# Designing a nanobody against a DUF4242 protein

Our target is a DUF4242 domain-containing protein from Rhodobacterales.

Target sequence: MKYAVYTKWVWPNGVPSAEEMQARHRAVKSKTKAENILWWQIDENTHQSLIVYPSEDAAIEEMAQRDAMRKETIDETGHKMVEETKGPFLSIMADV

Starting nanobody, numbered sequentially along the chain: EVQLVESGGGLVQAGGSLRLSCVASGIDISLFRNAWYRQPPGNERDWVATISTGGTKYADSVKGRFTVSRDNAKNTLYLQMNSLEPEDTATYYCWDWVNEIWGQGTLVTVSS

The predicted pose of the binder on its target:
Amino acid sequence: MKYAVYTKWVWPNGVPSAEEMQARHRAVKSKTKAENILWWQIDENTHQSLIVYPSEDAAIEEMAQRDAMRKETIDETGHKMVEETKGPFLSIMADV
Amino acid sequence: EVQLVESGGGLVQAGGSLRLSCVASGIDISLFRNAWYRQPPGNERDWVATISTGGTKYADSVKGRFTVSRDNAKNTLYLQMNSLEPEDTATYYCWDWVNEIWGQGTLVTVSS
Repeated sequence: MKYAVYTKWVWPNGVPSAEEMQARHRAVKSKTKAENILWWQIDENTHQSLIVYPSEDAAIEEMAQRDAMRKETIDETGHKMVEETKGPFLSIMADV
Repeated sequence: EVQLVESGGGLVQAGGSLRLSCVASGIDISLFRNAWYRQPPGNERDWVATISTGGTKYADSVKGRFTVSRDNAKNTLYLQMNSLEPEDTATYYCWDWVNEIWGQGTLVTVSS
């Protein structure tokens, strides 16, 4: 059963540009266990993320890695996660 | 392989200046969001400055004294530090947000 992880991020210094976000997608594409990662902008300082994992186990493993790296990259200044929710998908339109 | 290597640190008297360099390899720094962080002795790593396609931003403690820039031809990120103070003493790290990669750091010591 595919698994969803939603997060919301605040960037006091401004959300990265679409070009920068695309570059980051290319960099993480070969490393991630996710089937898809969607980022959309809410306002100048806020973006949201939906990650589609093939299973809850894949999500748990990758989230443990992210938590270890969070201490090093998102402190004080740049960006901060302010919401996280997760659970199994009820339906994905492409799969039906 | 992607690497960031900092240099230019050293001992300097208060009021002095230093220019730090961060040479990138394995990536094209011109397309990326890069930052300088610093870690004072016995303290946590603090954000200093960011350069991106949207411009530059600075922590309040360094505004007007520090300038971040890039030389795309040399694939190098710079931090010009002027009017240095003893509280600027730290190991300085460059960071690439796109690849989530840190350099090894360069030590700056500002004596009074």

Nothing here is measured in a lab: every structure and every outcome is a computed prediction.

## 1. Binder Trp95

We begin in CDR3 with tryptophan 95 to threonine, which is predicted to be unfavorable for binding. Neither the start nor the mutant settles reliably on the target, so we have no contacts to compare. Losing a large aromatic surface may be the cost. We keep Trp95.

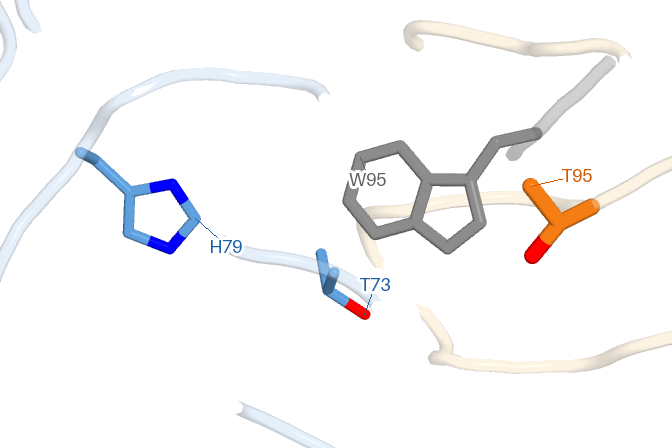
Tryptophan 95 to threonine with target Thr73 and His79; in close-ups, the old side chain is gray, the new one orange and target residues blue. Here and below, any dashes link polar atoms that lie close in one sampled model; a bond that most other predictions lack is treated as absent in the text.

## 2. Binder Val98

With valine 98 to glutamate in CDR3, the binder is expected to underperform the best design so far, still the starting sequence. A small hydrophobic group becomes an acid, but with both placements uncertain, contacts cannot explain the drop. Val98 stays.

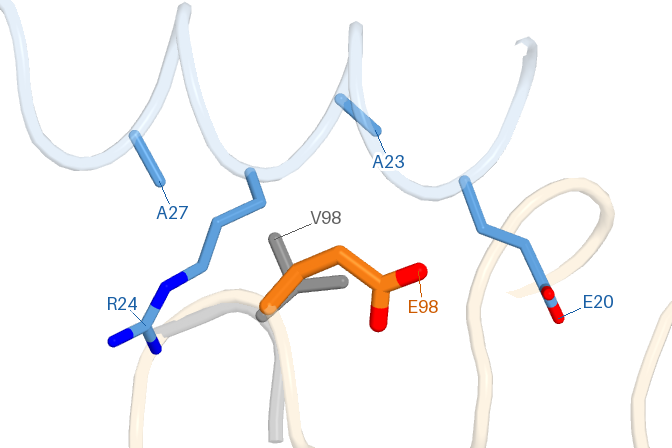
Valine 98 to glutamate, with target Glu20, Ala23, Arg24 and Ala27.

## 3. Binder Arg33 and Thr53

Now take arginine 33 to lysine in CDR1, together with threonine 53 to valine in CDR2. The predicted result is worse. Lysine keeps the charge with fewer hydrogen-bond donors, and valine keeps the shape without the hydroxyl. We have no dependable pose and cannot separate their effects, so we leave both behind.

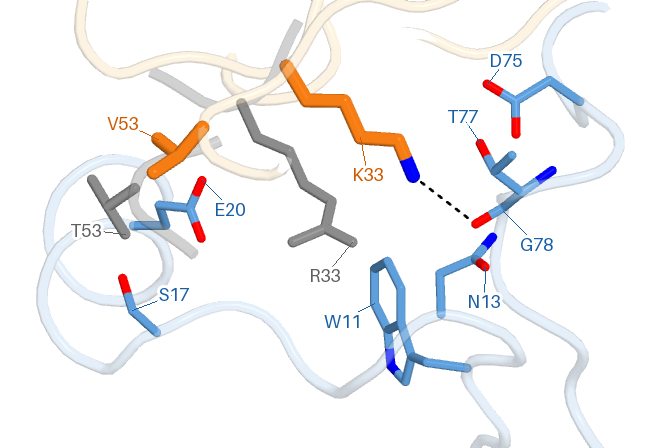
Arginine 33 to lysine and threonine 53 to valine, with target Trp11, Asn13, Ser17, Glu20, Asp75, Thr77 and Gly78.

## 4. Binder Arg33

Arginine 33 to tyrosine has essentially no predicted effect on binding. Where the starting placement is uncertain, Tyr33 now lies against target Trp11, Pro16 and Glu20 and hydrogen-bonds to the backbone of target Gly14. Aromatic rings often sit well against proline and tryptophan, yet these contacts bring no clear gain. We stay with arginine.

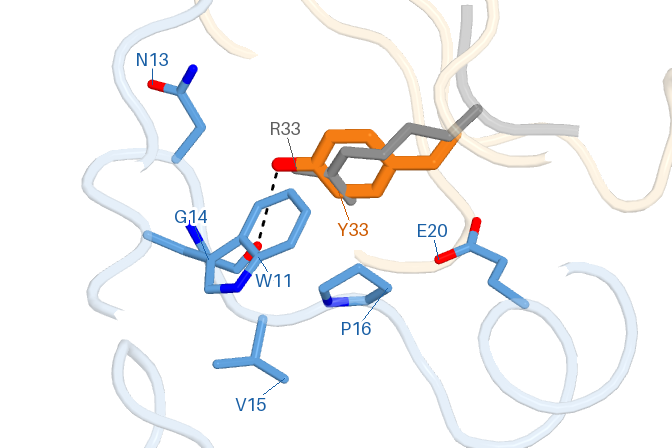
Arginine 33 to tyrosine, with target Trp11, Asn13, Gly14, Val15, Pro16 and Glu20.

## 5. Binder Glu100

Carrying glutamate 100 to lysine in CDR3, the binder should track the best design so far closely in predicted binding. This reverses a charge, but neither version has a defined position on the target, so we learn little about which charge belongs here. Glu100 remains.

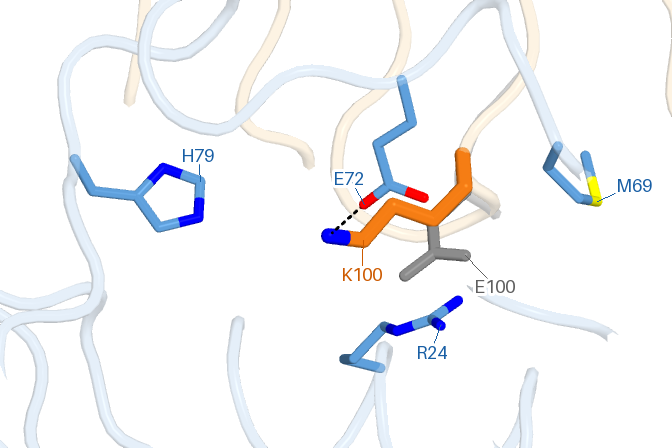
Glutamate 100 to lysine, with target Arg24, Met69, Glu72 and His79.

## 6. Binder Ser52

Serine 52 to threonine, in CDR2, is computed to be about equivalent. The substitution keeps the hydroxyl and adds a methyl group. The docking is unresolved both before and after, and we retain serine.

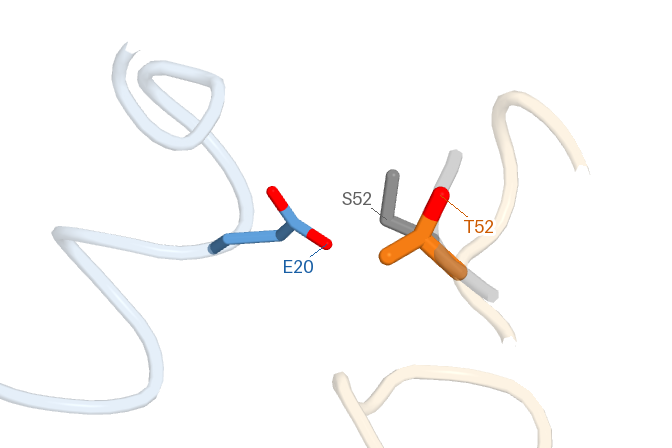
Serine 52 to threonine, with target Glu20.

## 7. Binder Phe32 and Glu100

We combine phenylalanine 32 to threonine in CDR1 with glutamate 100 to threonine in CDR3, and the prediction is unfavorable. One substitution removes a ring and the other a charge. Either could matter, and there are no trustworthy contacts to help us decide. Neither goes forward.

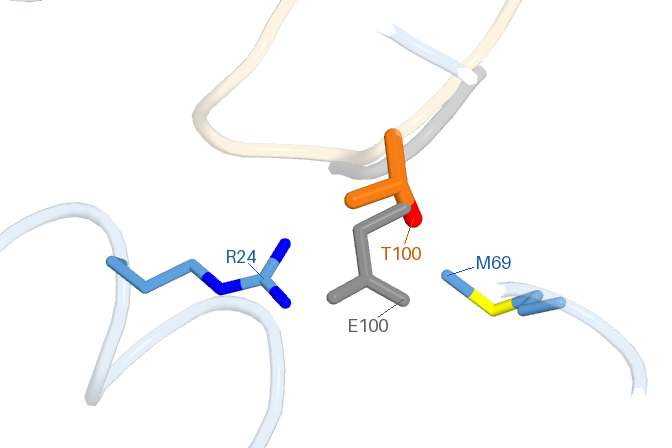
Glutamate 100 to threonine, with target Arg24 and Met69.

## 8. Binder Thr53

With threonine 53 to arginine, the binder is expected to stay level with the best design so far. A long, positive side chain in CDR2 could in principle reach acidic groups on the target, but the model still finds no firm placement. We keep threonine.

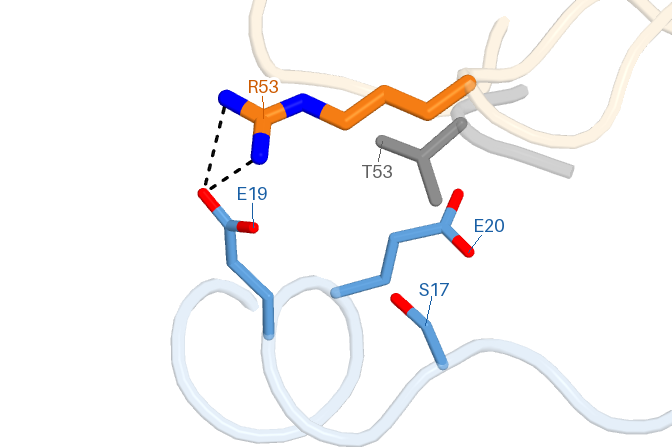
Threonine 53 to arginine, with target Ser17, Glu19 and Glu20.

## 9. Binder Ser52 and Trp97

Next come serine 52 to asparagine in CDR2 and tryptophan 97 to arginine in CDR3. Together they are predicted to bind worse. Trading an aromatic ring for a charge is the bigger chemical change, but this mutant does not isolate it, and its pose remains uncertain. We drop both.

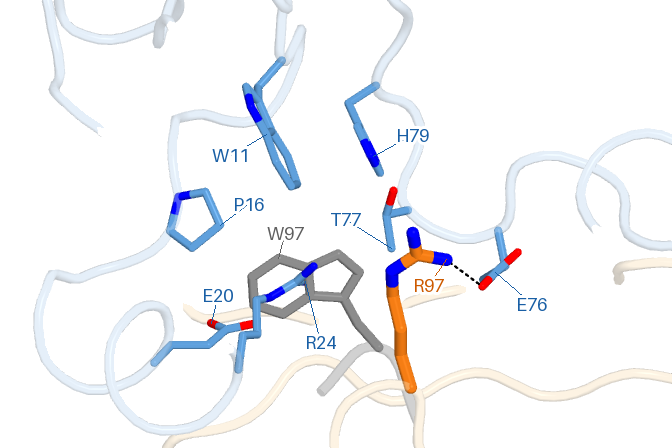
Tryptophan 97 to arginine, with target Trp11, Pro16, Glu20, Arg24, Glu76, Thr77 and His79.

## 10. Binder Trp97

Tryptophan 97 to glutamate, on its own, is unfavorable in the prediction. Again we lack reliable contacts. Still, mutants with either charge at this position have fallen behind, which suggests that the ring itself matters. Trp97 stays.

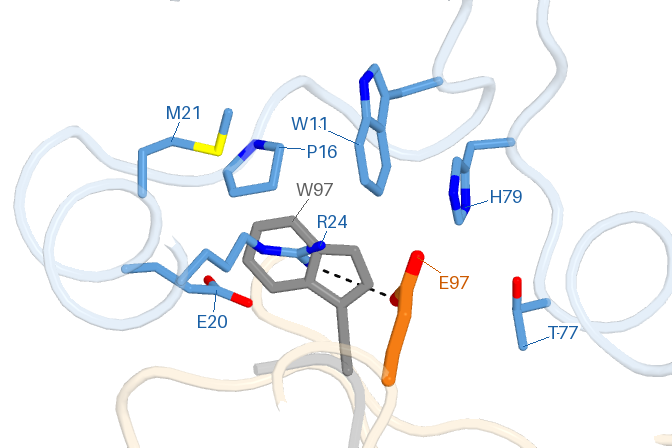
Tryptophan 97 to glutamate, with target Trp11, Pro16, Glu20, Met21, Arg24, Thr77 and His79.

## 11. Binder Asp28

Once aspartate 28 to threonine is included in CDR1, the binder is predicted to outbind the best design so far. It now adopts a defined pose, yet Thr28 makes no lasting contact with the target, so its contacts do not explain the gain. Perhaps the loop sits differently, or losing a negative charge eases the approach to the target's glutamates. We carry Thr28 forward.

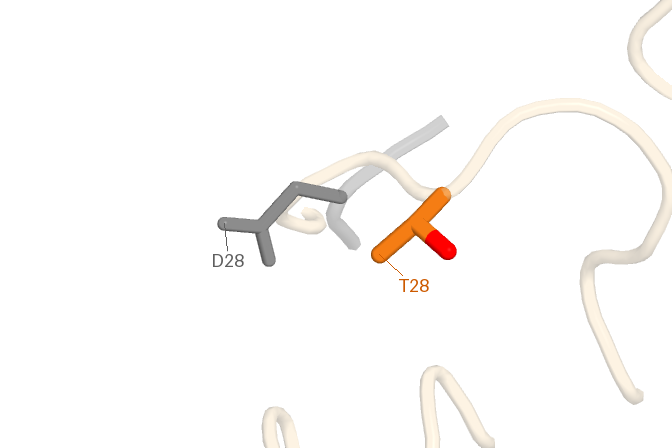
Aspartate 28 to threonine, with the old binder laid onto the new pose and no target residue close enough to draw.

## 12. Binder Phe32

Against that Thr28 design, phenylalanine 32 to isoleucine is predicted to be better. The CDR1 phenylalanine rests on Glu20 and Ala23 in a target helix, whereas isoleucine rests on Glu19 and Glu20. A compact, branched hydrophobic group may fit the carbon stems of those glutamates better than a flat ring does. Ile32 joins the best design so far.

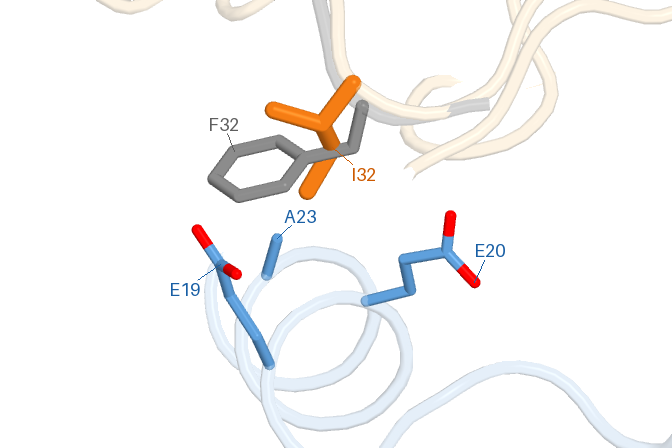
Phenylalanine 32 to isoleucine, with target Glu19, Glu20 and Ala23.

## 13. Binder Arg33 and Asn99

Arginine 33 to lysine, paired this time with asparagine 99 to lysine in CDR3, is strongly unfavorable in the prediction. Arg33 presses against target Pro16 and Glu20 and forms a salt bridge with that glutamate. Lys33 still touches Glu20 but loses both the bridge and the proline. Asn99 only grazes target Ala27 and Lys31, and Lys99 grazes just Ala27.

Arginine's broad, flat tip may combine packing and charge pairing in a way lysine cannot. But a new positive charge near target Lys31 could also hurt, so we cannot assign the loss. We keep neither substitution.

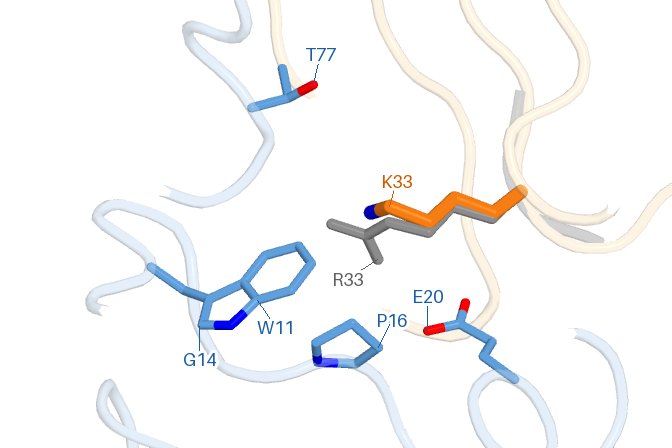
Arginine 33 to lysine, with target Trp11, Gly14, Pro16, Glu20 and Thr77.

## 14. Binder Trp97

With tryptophan 97 to leucine, the binder is expected to fall far behind the best design so far. Trp97 nestles among target Trp11, Pro16, Glu20, Met21 and Arg24, and its backbone hydrogen-bonds to Arg24. Leucine reaches only Pro16.

The rest of the interface shifts too. Binder Trp95 loses target Thr73, and binder Lys57 swaps its packing on target Asn13 for a hydrogen bond to that residue's backbone. Binder Arg33 gains a hydrogen bond to the target's Gly14 backbone, and the backbone of binder Val98 gains one to target Arg24. These do not compensate. Taken with the charged replacements, this suggests that the site needs a broad ring and that hydrophobicity alone is insufficient. We retain Trp97.

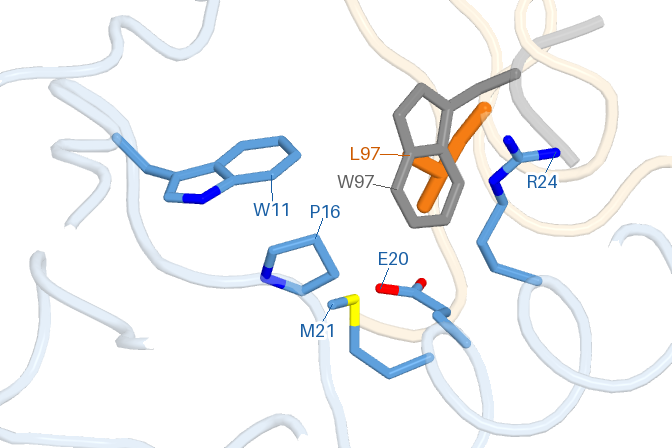
Tryptophan 97 to leucine, with target Trp11, Pro16, Glu20, Met21 and Arg24.

## 15. Binder Gly54 and Lys57

In CDR2 we make glycine 54 to lysine and lysine 57 to asparagine, and predicted binding improves. Gly54 has no persistent partner, while Lys54 hydrogen-bonds to the backbone of target Val15 and lies against target Ser17. Position 57 touches target Asn13 both before and after.

Lysine's reach to an exposed loop backbone is a plausible source of the gain, though neither substitution is tested alone. Both enter the best design so far.

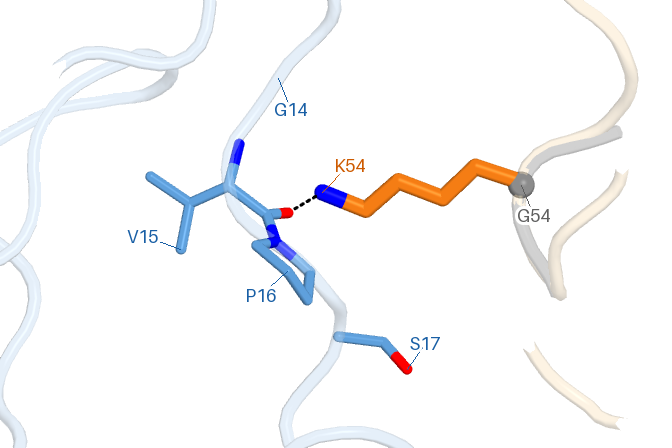
Glycine 54 to lysine, with target Gly14, Val15, Pro16 and Ser17.

## 16. Binder Ile32 and Ser52

Isoleucine 32 to threonine in CDR1, with serine 52 to asparagine in CDR2, is computed to be far worse. Ile32 sits against target Glu20, whereas Thr32 merely brushes target Glu19, Glu20 and Ala23. Position 52 skims Glu20 either way. Elsewhere, binder Lys54 loses its packing on target Ser17, binder Asn57 on target Asn13, and binder Trp97 on target Met21.

A smaller, more polar residue at 32 may loosen the whole fit, but asparagine at 52 could also disturb it. Each has appeared only in paired substitutions, and we adopt neither.

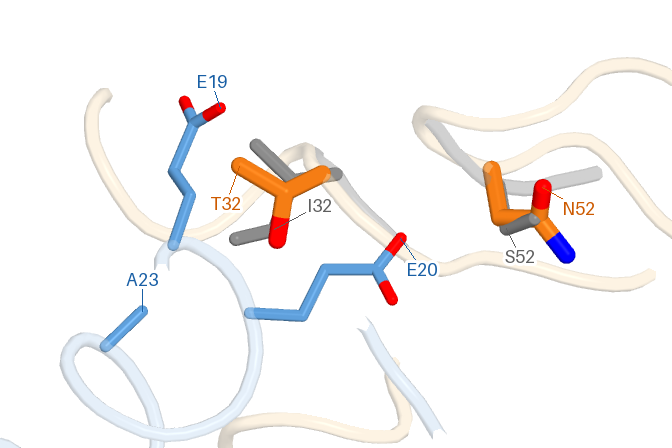
Isoleucine 32 to threonine and serine 52 to asparagine, with target Glu19, Glu20 and Ala23.

## What this target wants

The overall best design is mutant 15, carrying Thr28, Ile32, Lys54 and Asn57. It has a confidently modelled interface and is predicted to bind far better than the start.

Final sequence: EVQLVESGGGLVQAGGSLRLSCVASGITISLIRNAWYRQPPGNERDWVATISTKGTNYADSVKGRFTVSRDNAKNTLYLQMNSLEPEDTATYYCWDWVNEIWGQGTLVTVSS

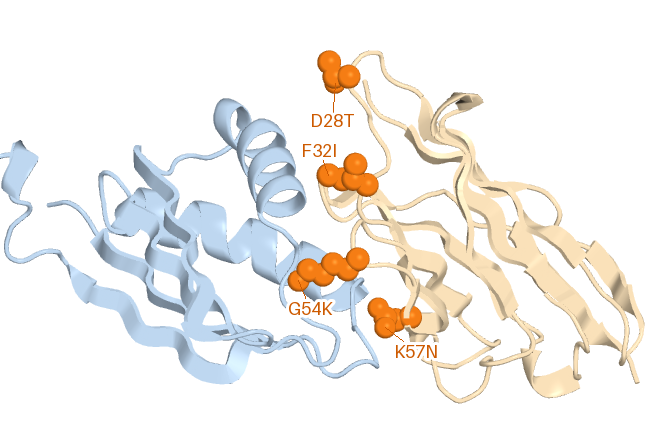
The whole final complex, with the target pale blue, the binder pale orange and side chains that differ from the start as orange spheres.

The predictions favor tryptophan at binder position 97, spanning the target's Trp11 and Pro16 and the helix bearing Glu20, Met21 and Arg24. Around target Glu20, they favor a branched hydrophobic residue at binder 32, with Arg33 supplying a salt bridge and Thr53 hydrogen-bonding to both Glu20 and target Ser17. They also favor the pairing of binder Lys54 and Asn57 along the target loop from Asn13 to Ser17, and threonine over aspartate at binder 28, away from direct contact.

Binder tryptophans extend the modelled interface: Trp95 on target Thr73, framework Trp47 on target Glu76 and Thr77, and framework Trp102 on target Glu72 and Thr73. Binder Val98 covers target Ala23, while binder Glu100 lies against target Met69 and forms salt bridges with target Arg24 and Arg66. Of these binder residues, Trp47 and Trp102 are never varied, and the others only while the pose is uncertain.

The predictions argue against leucine or a charge at binder 97, threonine at 95 and glutamate at 98. More tentatively, since the evidence comes from paired substitutions, they discourage threonine at 32, lysine at 33 and asparagine at 52. Above all, they favor preserving the broad aromatic ring at 97 and the close fit around target Glu20.